Student: The target is the leucine-responsive regulatory protein from Alphaproteobacteria. Its site combines helices, strands and loops, and the binder is a 67-residue minibinder.

Target sequence: MNDTHHLSDAEAKLLAILQRDASASVAEMAEATNASPATVWRRIRALEERGVIGPPVRLVDPAKVGRGMDVYCQVRMKAQDAPSRAAFQRAVDAEPAILEVYSVTGEWDYMLHMVVRDIADFEAILMRRLLELDCVAGTSTIFALRRIKHTREVPL

Starting binder: GKKRQKFALNIDKEKKVIIVELIYSEKRKALAEAIYGMFKRLAKYYKGKGKATVIHLTIEQVAPDDD

Modelled complex:
């Protein structure tokens, strides 16, 4: 049974290394998993084929490129019909400053996370992408004061 | 009761309500002033469009030492 939600000890060790430094040496990974370099490469390729990991990317600190304001915005829709969901999807897809969008439980329909330059930048995005949509009934926005912890590392 | 939000913008287009909550402190004066500026622009825009709104600004001034 080849089940994609199953991780071997060797796979978990490789993922731990790759999450911290995707450029880790083959020698380090081979030693950590007690395997040959060829086996390490084969395991990495298999994890990629299964979709457990994507291609390597470098992370950018938004503050150092002028987008130091994290904003969290909840959105309530007038209705959740297919045209409204499609219009909302197009609006968020068109806005690179919106990094995450979740359909959520509770009083609100969506939760958005944005990285913006300042309040004026946020205001423009709010008007252009959300408030101008007829299907949006309302928004509730809070502004992050300080990024205390931010990691993409998944515990294994 | 929940703890009050320190900086929040709530817009209800159906009830035509705009609510801004902010807490003034010397440490966060620039942020408070920017959010107040945004509030004034939104209020002017919606009033100028003839979309009557309930426009509510809450400012709490504290001697904040939460940092």
């Amino acid at each position: 049974m080849n089940d994609t939600h199953h991780l071997s000890d060797a796979e978990a060790k490789l993922l731990a290394i790759l999450q911290r430094d995707a450029s880790a040496s083959v020698a380090e990974m081979a030693e950590a998993t007690n395997a040959s370099p060829a086996t390490v490469w084969r395991r990495i390729r298999a994890l990629e084929e299964r979709g457990v990991i994507g291609p390597p990317v470098r992370l950018v600190d938004p503050a150092k490129v002028g987008r130091g304001m994290d904003v969290y915005c909840q959105v309530r829709m007038k209705a959740q019909d297919a045209p409204s969901r499609a219009a909302f999807q197009r609006a968020v897809d068109a806005e690179p400053a919106i990094l995450e969008v979740y359909s959520v439980t509770g009083e609100w329909d969506y939760m958005l996370h944005m990285v913006v330059r300042d309040i004026a930048d946020f205001e423009a995005i709010l008007m252009r992408r959300l408030l101008e949509l007829d299907c949006v009934a309302g928004t509730s926005t809070i502004f992050a004061l300080r990024r205390i912890k931010h990691t993409r590392e998944v515990p294994l | 009761g929940k703890k009050r939000q320190k900086f929040a913008l709530n817009i209800d287009k159906e009830k035509k309500v705009i609510i801004v909550e902010l807490i003034y402190s010397e440490k966060r004066k620039a942020l408070a002033e920017a959010i107040y500026g945004m509030f004034k622009r939104l209020a002017k825009y919606y009033k100028g469009k003839g979309k009557a709104t309930v426009i509510h600004l809450t400012i709490e001034q504290v001697a904040p030492d939460d940092d």

Tutor: Every structure and outcome here is computed, not measured. Each mutant is built on the best design so far, the incumbent, and compared with it. Residues we number above 67 are the target's, and the rest are the binder's.

Student: Is Leu9Arg worth synthesizing if I want tighter binding?

Tutor: No, it is predicted to bind far worse. Leu9, in the binder's first strand, forms a backbone hydrogen bond with target Thr141. With arginine, no reliable complex emerges, probably because a charge sits badly near hydrophobic Phe122 and Leu126.

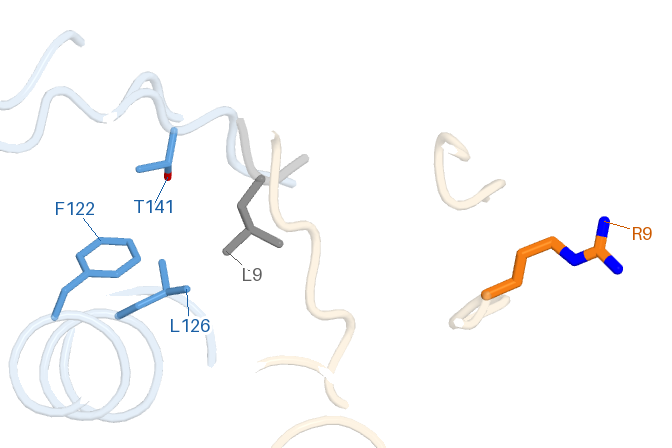
Leu9Arg is overlaid on the incumbent's pose near Phe122, Leu126 and Thr141, with the old side chain gray, the new one orange and target residues blue. Throughout, dashed lines are the polar contacts of just the one model drawn; the text counts only contacts that most of the models share.

Student: Is the Ile11Asn, Ala34Trp and Met38Trp mutant an improvement?

Tutor: No, it is a large predicted step backward, with no dependable pose. Ile11 in the strand rests against target Leu131, while Ala34 and Met38 in the helix meet Ile119. Lost hydrophobic contact or crowding could be responsible.

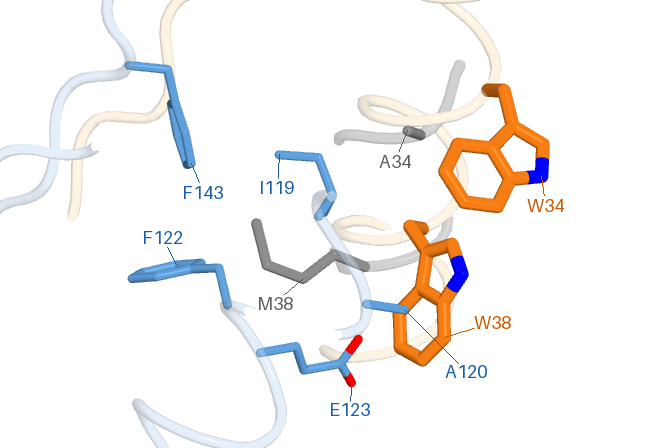
Met38Trp and Ala34Trp are overlaid on the incumbent's pose near target Ile119, Phe122 and Glu123.

Student: Does binding rise after Gln5Asn, Ala8Tyr and Ile11Leu?

Tutor: No, predicted binding stays flat. Leu11 preserves the Leu131 contact and the backbone bond to Thr139, while Tyr8 only grazes the target. Loop residue Asn5 reaches Leu145 and Leu42 meets Met127, but Asn10 loses its hold on Ser140.

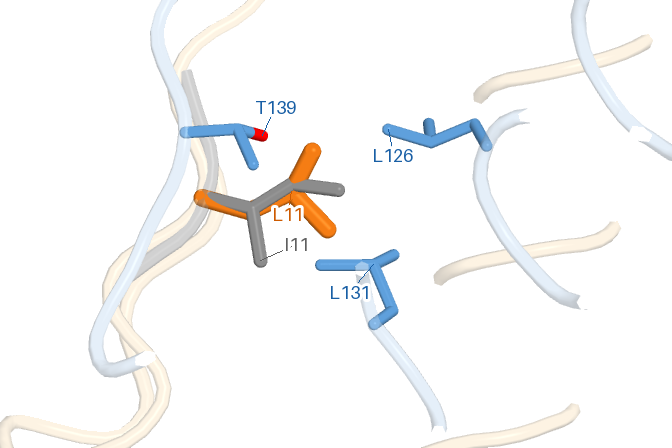
Ile11Leu is shown with target Leu126, Leu131 and Thr139.

Student: Is Leu9Ile worth making for tighter binding?

Tutor: Probably not; computed binding looks unchanged. Isoleucine keeps the backbone bond to Thr141 and adds contact with Phe143. Staying hydrophobic may be why it is tolerated.

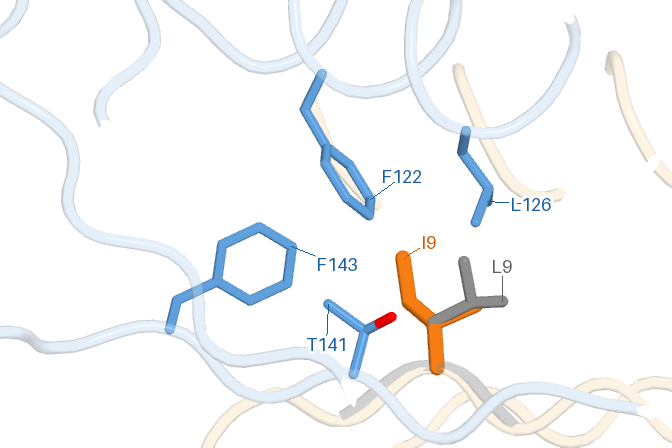
Leu9Ile is shown with target Phe122, Leu126, Thr141 and Phe143.

Student: Does Asp12Met improve on the incumbent?

Tutor: No, it is a large step backward in the predictions. Asp12, at the strand's end, forms a salt bridge with target Arg76. Methionine offers that arginine no polar partner, which may explain why the binder cannot be placed reliably.

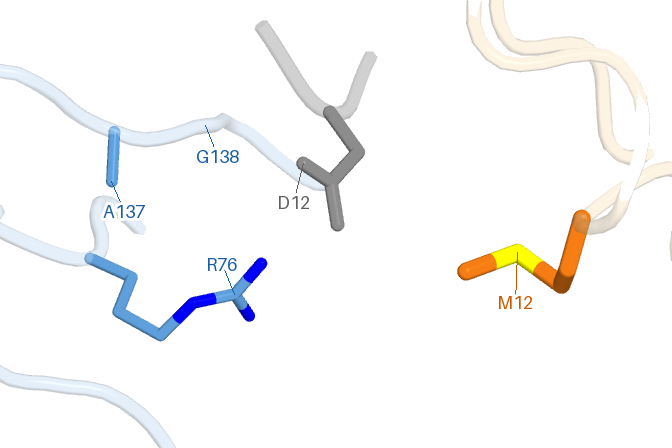
Asp12Met is overlaid on the incumbent's pose near target Arg76, Ala137 and Gly138.

Student: Does binding rise with Ala8Asn, Ile11Met and Ala34Thr?

Tutor: No, it is predicted to fall sharply. Ala8 hardly touches the target, whereas Ile11 and Ala34 cover hydrophobic Leu131 and Ile119. The mutant has no trustworthy pose, so contacts cannot tell us which change hurts.

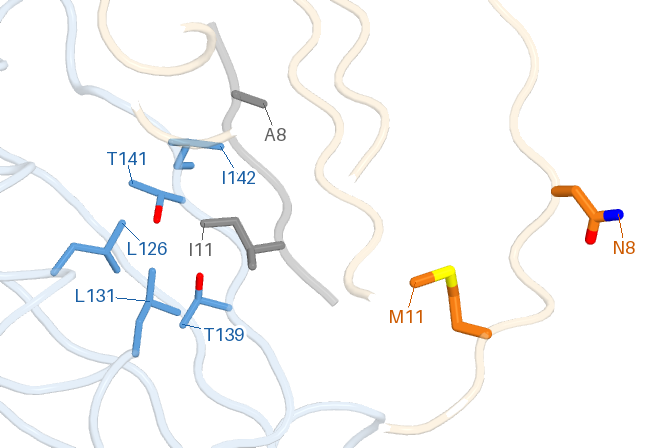
Ile11Met and Ala8Asn are overlaid on the incumbent's pose near target Leu131, Thr139, Thr141 and Ile142.

Student: Would you synthesize the Glu14Lys, Leu31Val and Arg41Tyr mutant?

Tutor: No, it is expected to bind far worse, and its placement is uncertain. In the incumbent, loop residue Glu14 lies against Lys78, Leu31 touches Ile119, and Arg41 pairs with Glu123. Putting lysine beside lysine while removing a salt bridge could be costly, though valine may contribute too.

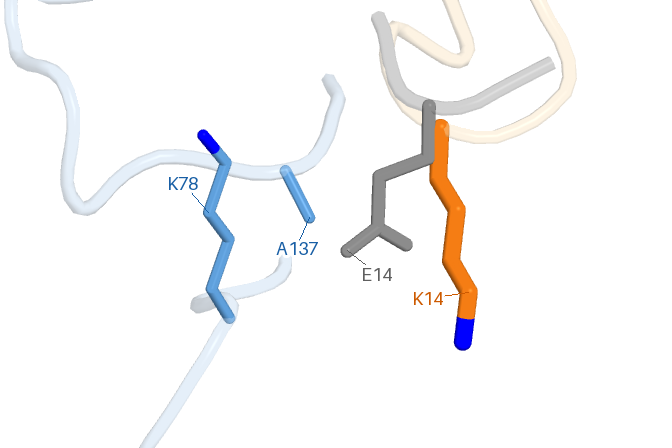
Glu14Lys is shown with target Lys78 and Ala137.

Student: Is Asp12Lys an improvement?

Tutor: No, it is a major predicted setback, leaving no convincing complex. The acid that pairs with target Arg76 becomes a long, positive side chain, which plausibly repels it.

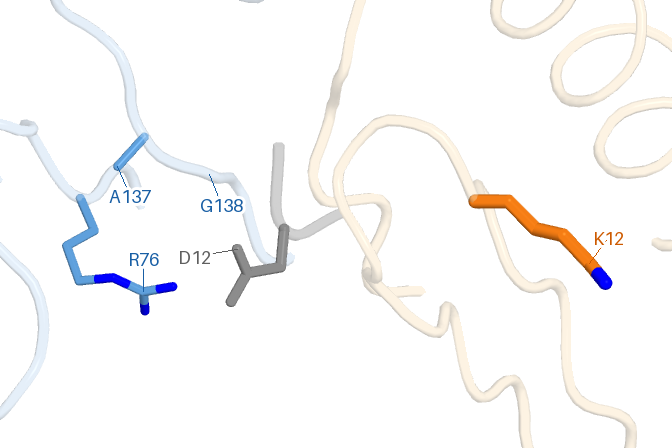
Asp12Lys is overlaid on the incumbent's pose near target Arg76, Ala137 and Gly138.

Student: Does binding rise after Leu31Met?

Tutor: No, modelled binding stays level. This helix residue shifts from target Ile119 to Phe143 and Leu145, apparently an even trade of hydrophobic contacts.

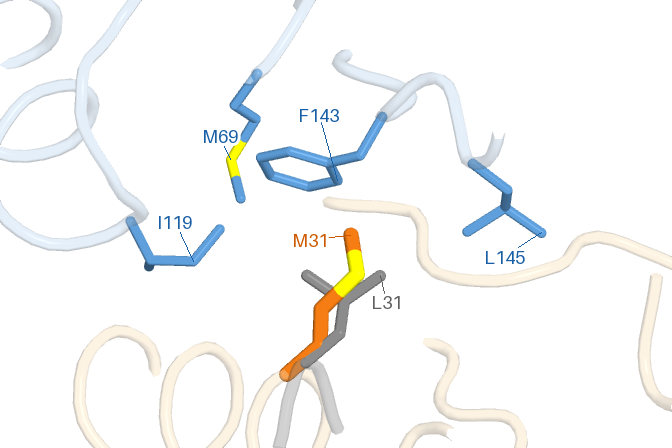
Leu31Met is shown with target Met69, Ile119, Phe143 and Leu145.

Student: Is Ala34Trp alone worth synthesizing?

Tutor: No, it is predicted to bind worse. Tryptophan still touches Ile119, and contacts appear elsewhere, including a hydrogen bond from Arg28 to the Leu145 backbone. Those gains don't explain the decline; perhaps the ring is too bulky for the helix to sit well.

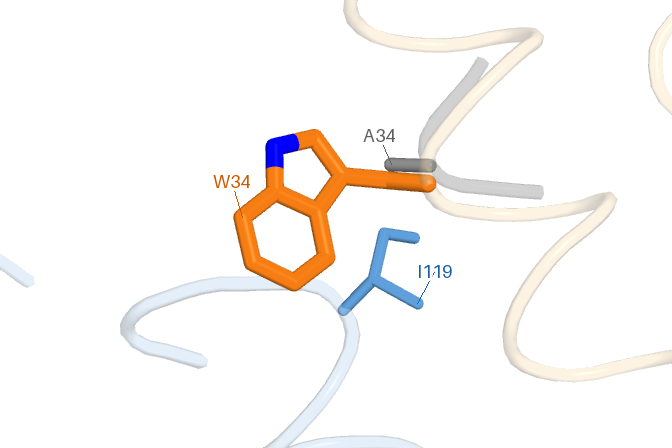
Ala34Trp is shown with target Ile119.

Student: Do Leu9Phe, Ile11Leu and Leu42Phe together beat the incumbent?

Tutor: No, the prediction is on par. The strand keeps its backbone bonds, and Phe9 gains Leu126. Where Leu42 only brushes the target, Phe42 lies against Glu123, Leu126, Met127 and Leu131. There seems to be room for rings here, without a net benefit.

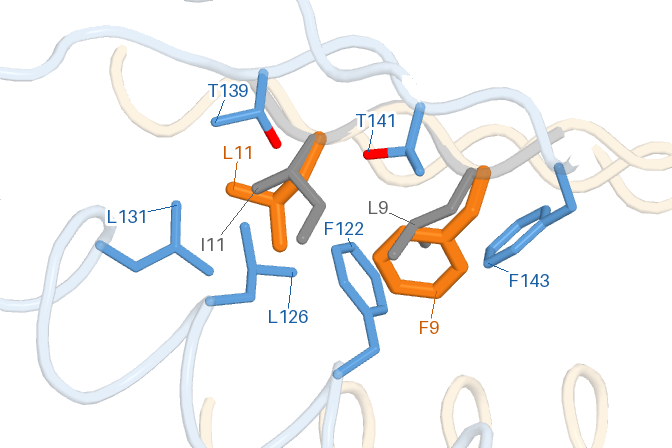
Leu9Phe and Ile11Leu are shown with target Leu126, Leu131, Thr139 and Thr141.

Student: Does Ala34Ile raise binding?

Tutor: No, predicted binding falls. Isoleucine keeps the Ile119 contact, and Leu42 and Tyr46 gain packing. Since tryptophan also does worse, I infer that this helix position prefers a small side chain.

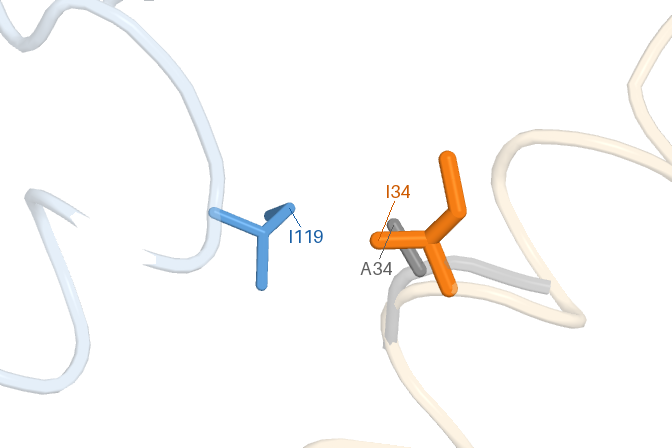
Ala34Ile is shown with target Ile119.

Student: Is the Asn10Gly, Leu31Trp and Met38Arg mutant worth making?

Tutor: Probably not; predicted binding looks unchanged. Gly10 gives up the hydrogen bond to Ser140, and Trp31 moves from Ile119 to Met69, Ala144 and Leu145. Arg38 forms a salt bridge with Glu123 as Arg41 loses its own, and Tyr45 leaves Met127. Gains and losses may cancel.

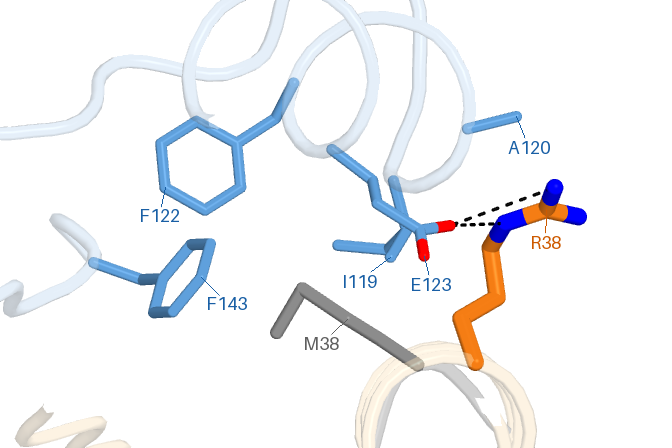
Met38Arg is shown with target Ile119, Ala120, Phe122 and Glu123.

Student: Is Lys13Met an improvement?

Tutor: Yes, it is a predicted improvement and becomes the incumbent. This loop residue gives up hydrogen bonds to the backbones of Leu131, Leu133 and Val136, keeps its backbone bond to Ala137, and settles against Leu131. Elsewhere, Leu42 meets Met127, Tyr46 meets Leu131, and Arg28 bonds to Leu145. The added hydrophobic packing may outweigh the lost bonds.

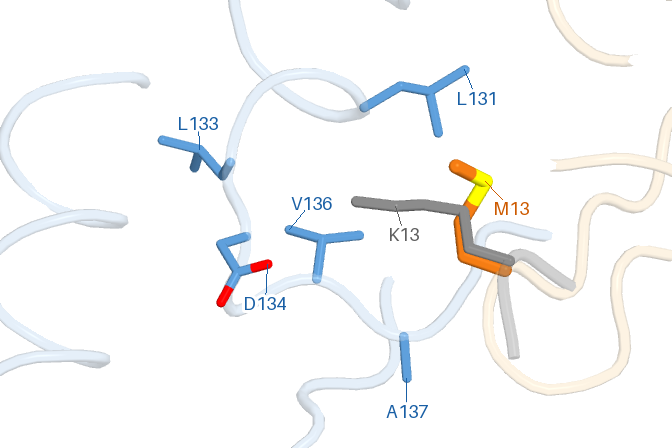
Lys13Met is shown with target Leu131, Leu133, Val136 and Ala137.

Student: Does binding rise after Phe7Leu, Met13Lys and Ile59Pro?

Tutor: Yes, predicted binding rises, and all three changes carry forward. In the strand, Leu7 keeps Phe143 but releases Leu145, while helix residue Leu31 gains Met69. The restored Lys13 recovers its hydrogen bonds and also lies against Leu131 and Val136. Pro59 has no lasting target contact, though it might stiffen its loop. The separate contributions are unresolved.

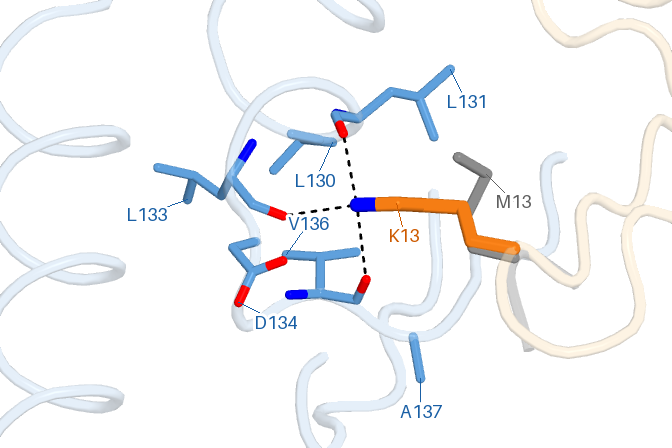
Met13Lys is shown with target Leu131, Leu133, Val136 and Ala137.

Student: Is a mutant with Leu7Ser, Asp12Ile and Met38Trp worth synthesizing?

Tutor: No, it is expected to bind far worse, with no reliable pose. It replaces the leucine on Phe143 and the acid beside Arg76, and adds bulk where Met38 meets Ile119, Phe122 and Glu123. Any of these could matter.

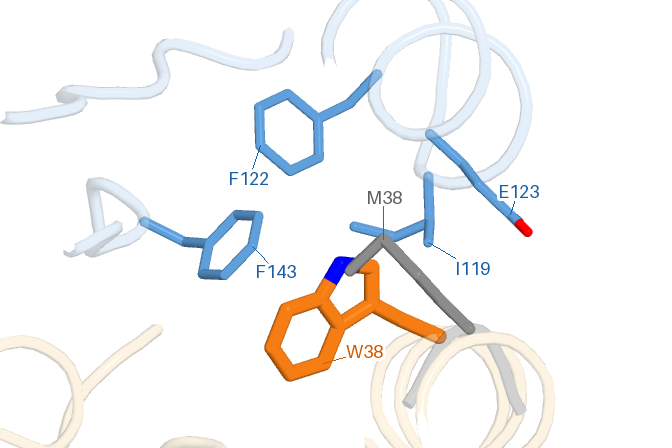
Met38Trp is overlaid on the incumbent's pose near target Ile119, Phe122, Glu123 and Phe143.

Student: Do Ile11Asn, Ala34Gln and Asp67Leu improve on the incumbent?

Tutor: No, they are a large predicted step backward, and the binder's position is unresolved. The original residues touch Leu131, Ile119 and Leu145, respectively. A polar residue at 11 and a larger one at 34 are plausible causes, but neither is isolated here.

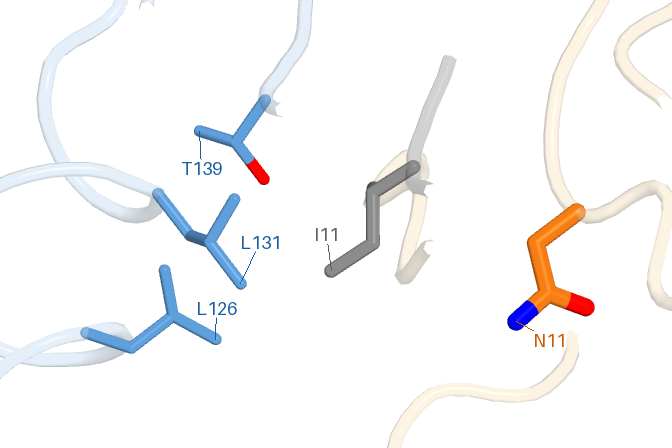
Ile11Asn is overlaid on the incumbent's pose near target Leu126, Leu131 and Thr139.

Student: Does binding rise with Lys13Tyr, Ile35Tyr and Tyr45Gly?

Tutor: No, computed binding falls steeply. Tyr13 packs broadly but lacks lysine's side-chain hydrogen bonds. Tyr35 adds a bond to the Phe143 backbone, yet Gly45 abandons Met127, and Ile11, Arg28 and Leu31 lose contacts too. The new rings may displace their neighbors, and glycine may weaken the helix.

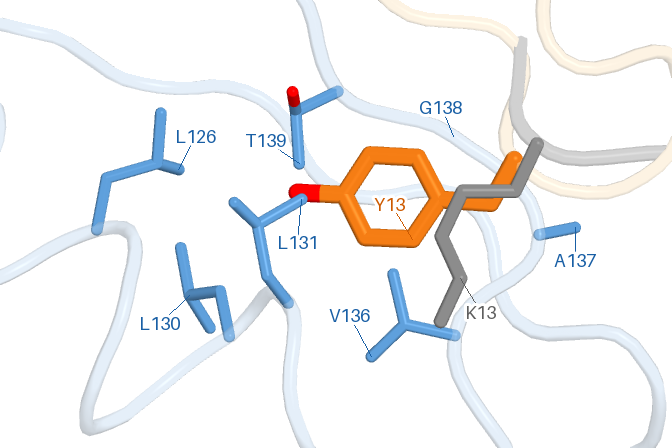
Lys13Tyr is shown with target Leu131, Val136, Ala137, Gly138 and Thr139.

Student: Is the Asp12Asn, Tyr46Leu and Asp66Glu mutant worth making?

Tutor: Probably not; predicted binding looks unchanged, so the incumbent stays. Asn12 loses the salt bridge to Arg76, Leu46 leaves Met127 and Leu131, and Glu66 in the tail loses the Arg146 salt bridge and Ile148 contact. The contacts don't explain why this costs so little. Asparagine resembles aspartate in size and polarity, which may matter more than charge at 12.

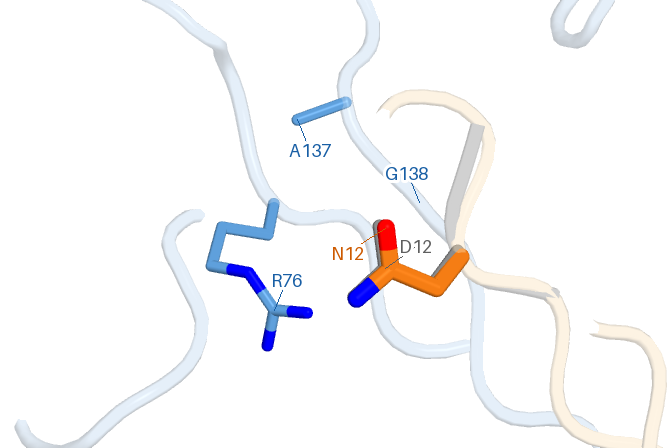
Asp12Asn is shown with target Arg76, Ala137 and Gly138.

Student: Which design is best overall?

Tutor: The one that differs from the start by Phe7Leu and Ile59Pro, with position 13 back to lysine. It is predicted to bind far better than the start, with a confidently modelled interface.

Final binder: GKKRQKLALNIDKEKKVIIVELIYSEKRKALAEAIYGMFKRLAKYYKGKGKATVIHLTPEQVAPDDD

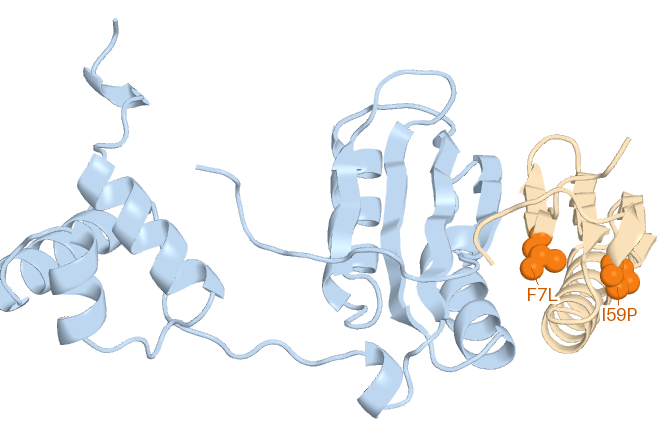
The final complex shows the target in pale blue and the binder in pale orange, with Leu7 and Pro59 as orange spheres.

Student: What does this target want from a binder?

Tutor: The predictions favor a strand and loop whose backbone at 9, 11 and 13 pairs with target Thr141, Thr139 and Ala137. They favor hydrophobic residues at 7 and 9, isoleucine or leucine at 11, and a short polar residue at 12 beside Arg76. Position 13 can offer lysine's hydrogen bonds or methionine's packing, with methionine ahead in the only direct comparison. Leu7 and Pro59 are supported as a pair.

In the helix, they favor small Ala34 against Ile119, within a hydrophobic face at 31, 35, 38, 42, 45 and 46 that covers Ile119, Met127, Leu131 and Phe143, plus an arginine near Glu123. They argue against arginine at 9, methionine or lysine at 12, bulk at 34 and, less certainly, asparagine at 11. Extra contacts alone do not ensure tighter predicted binding.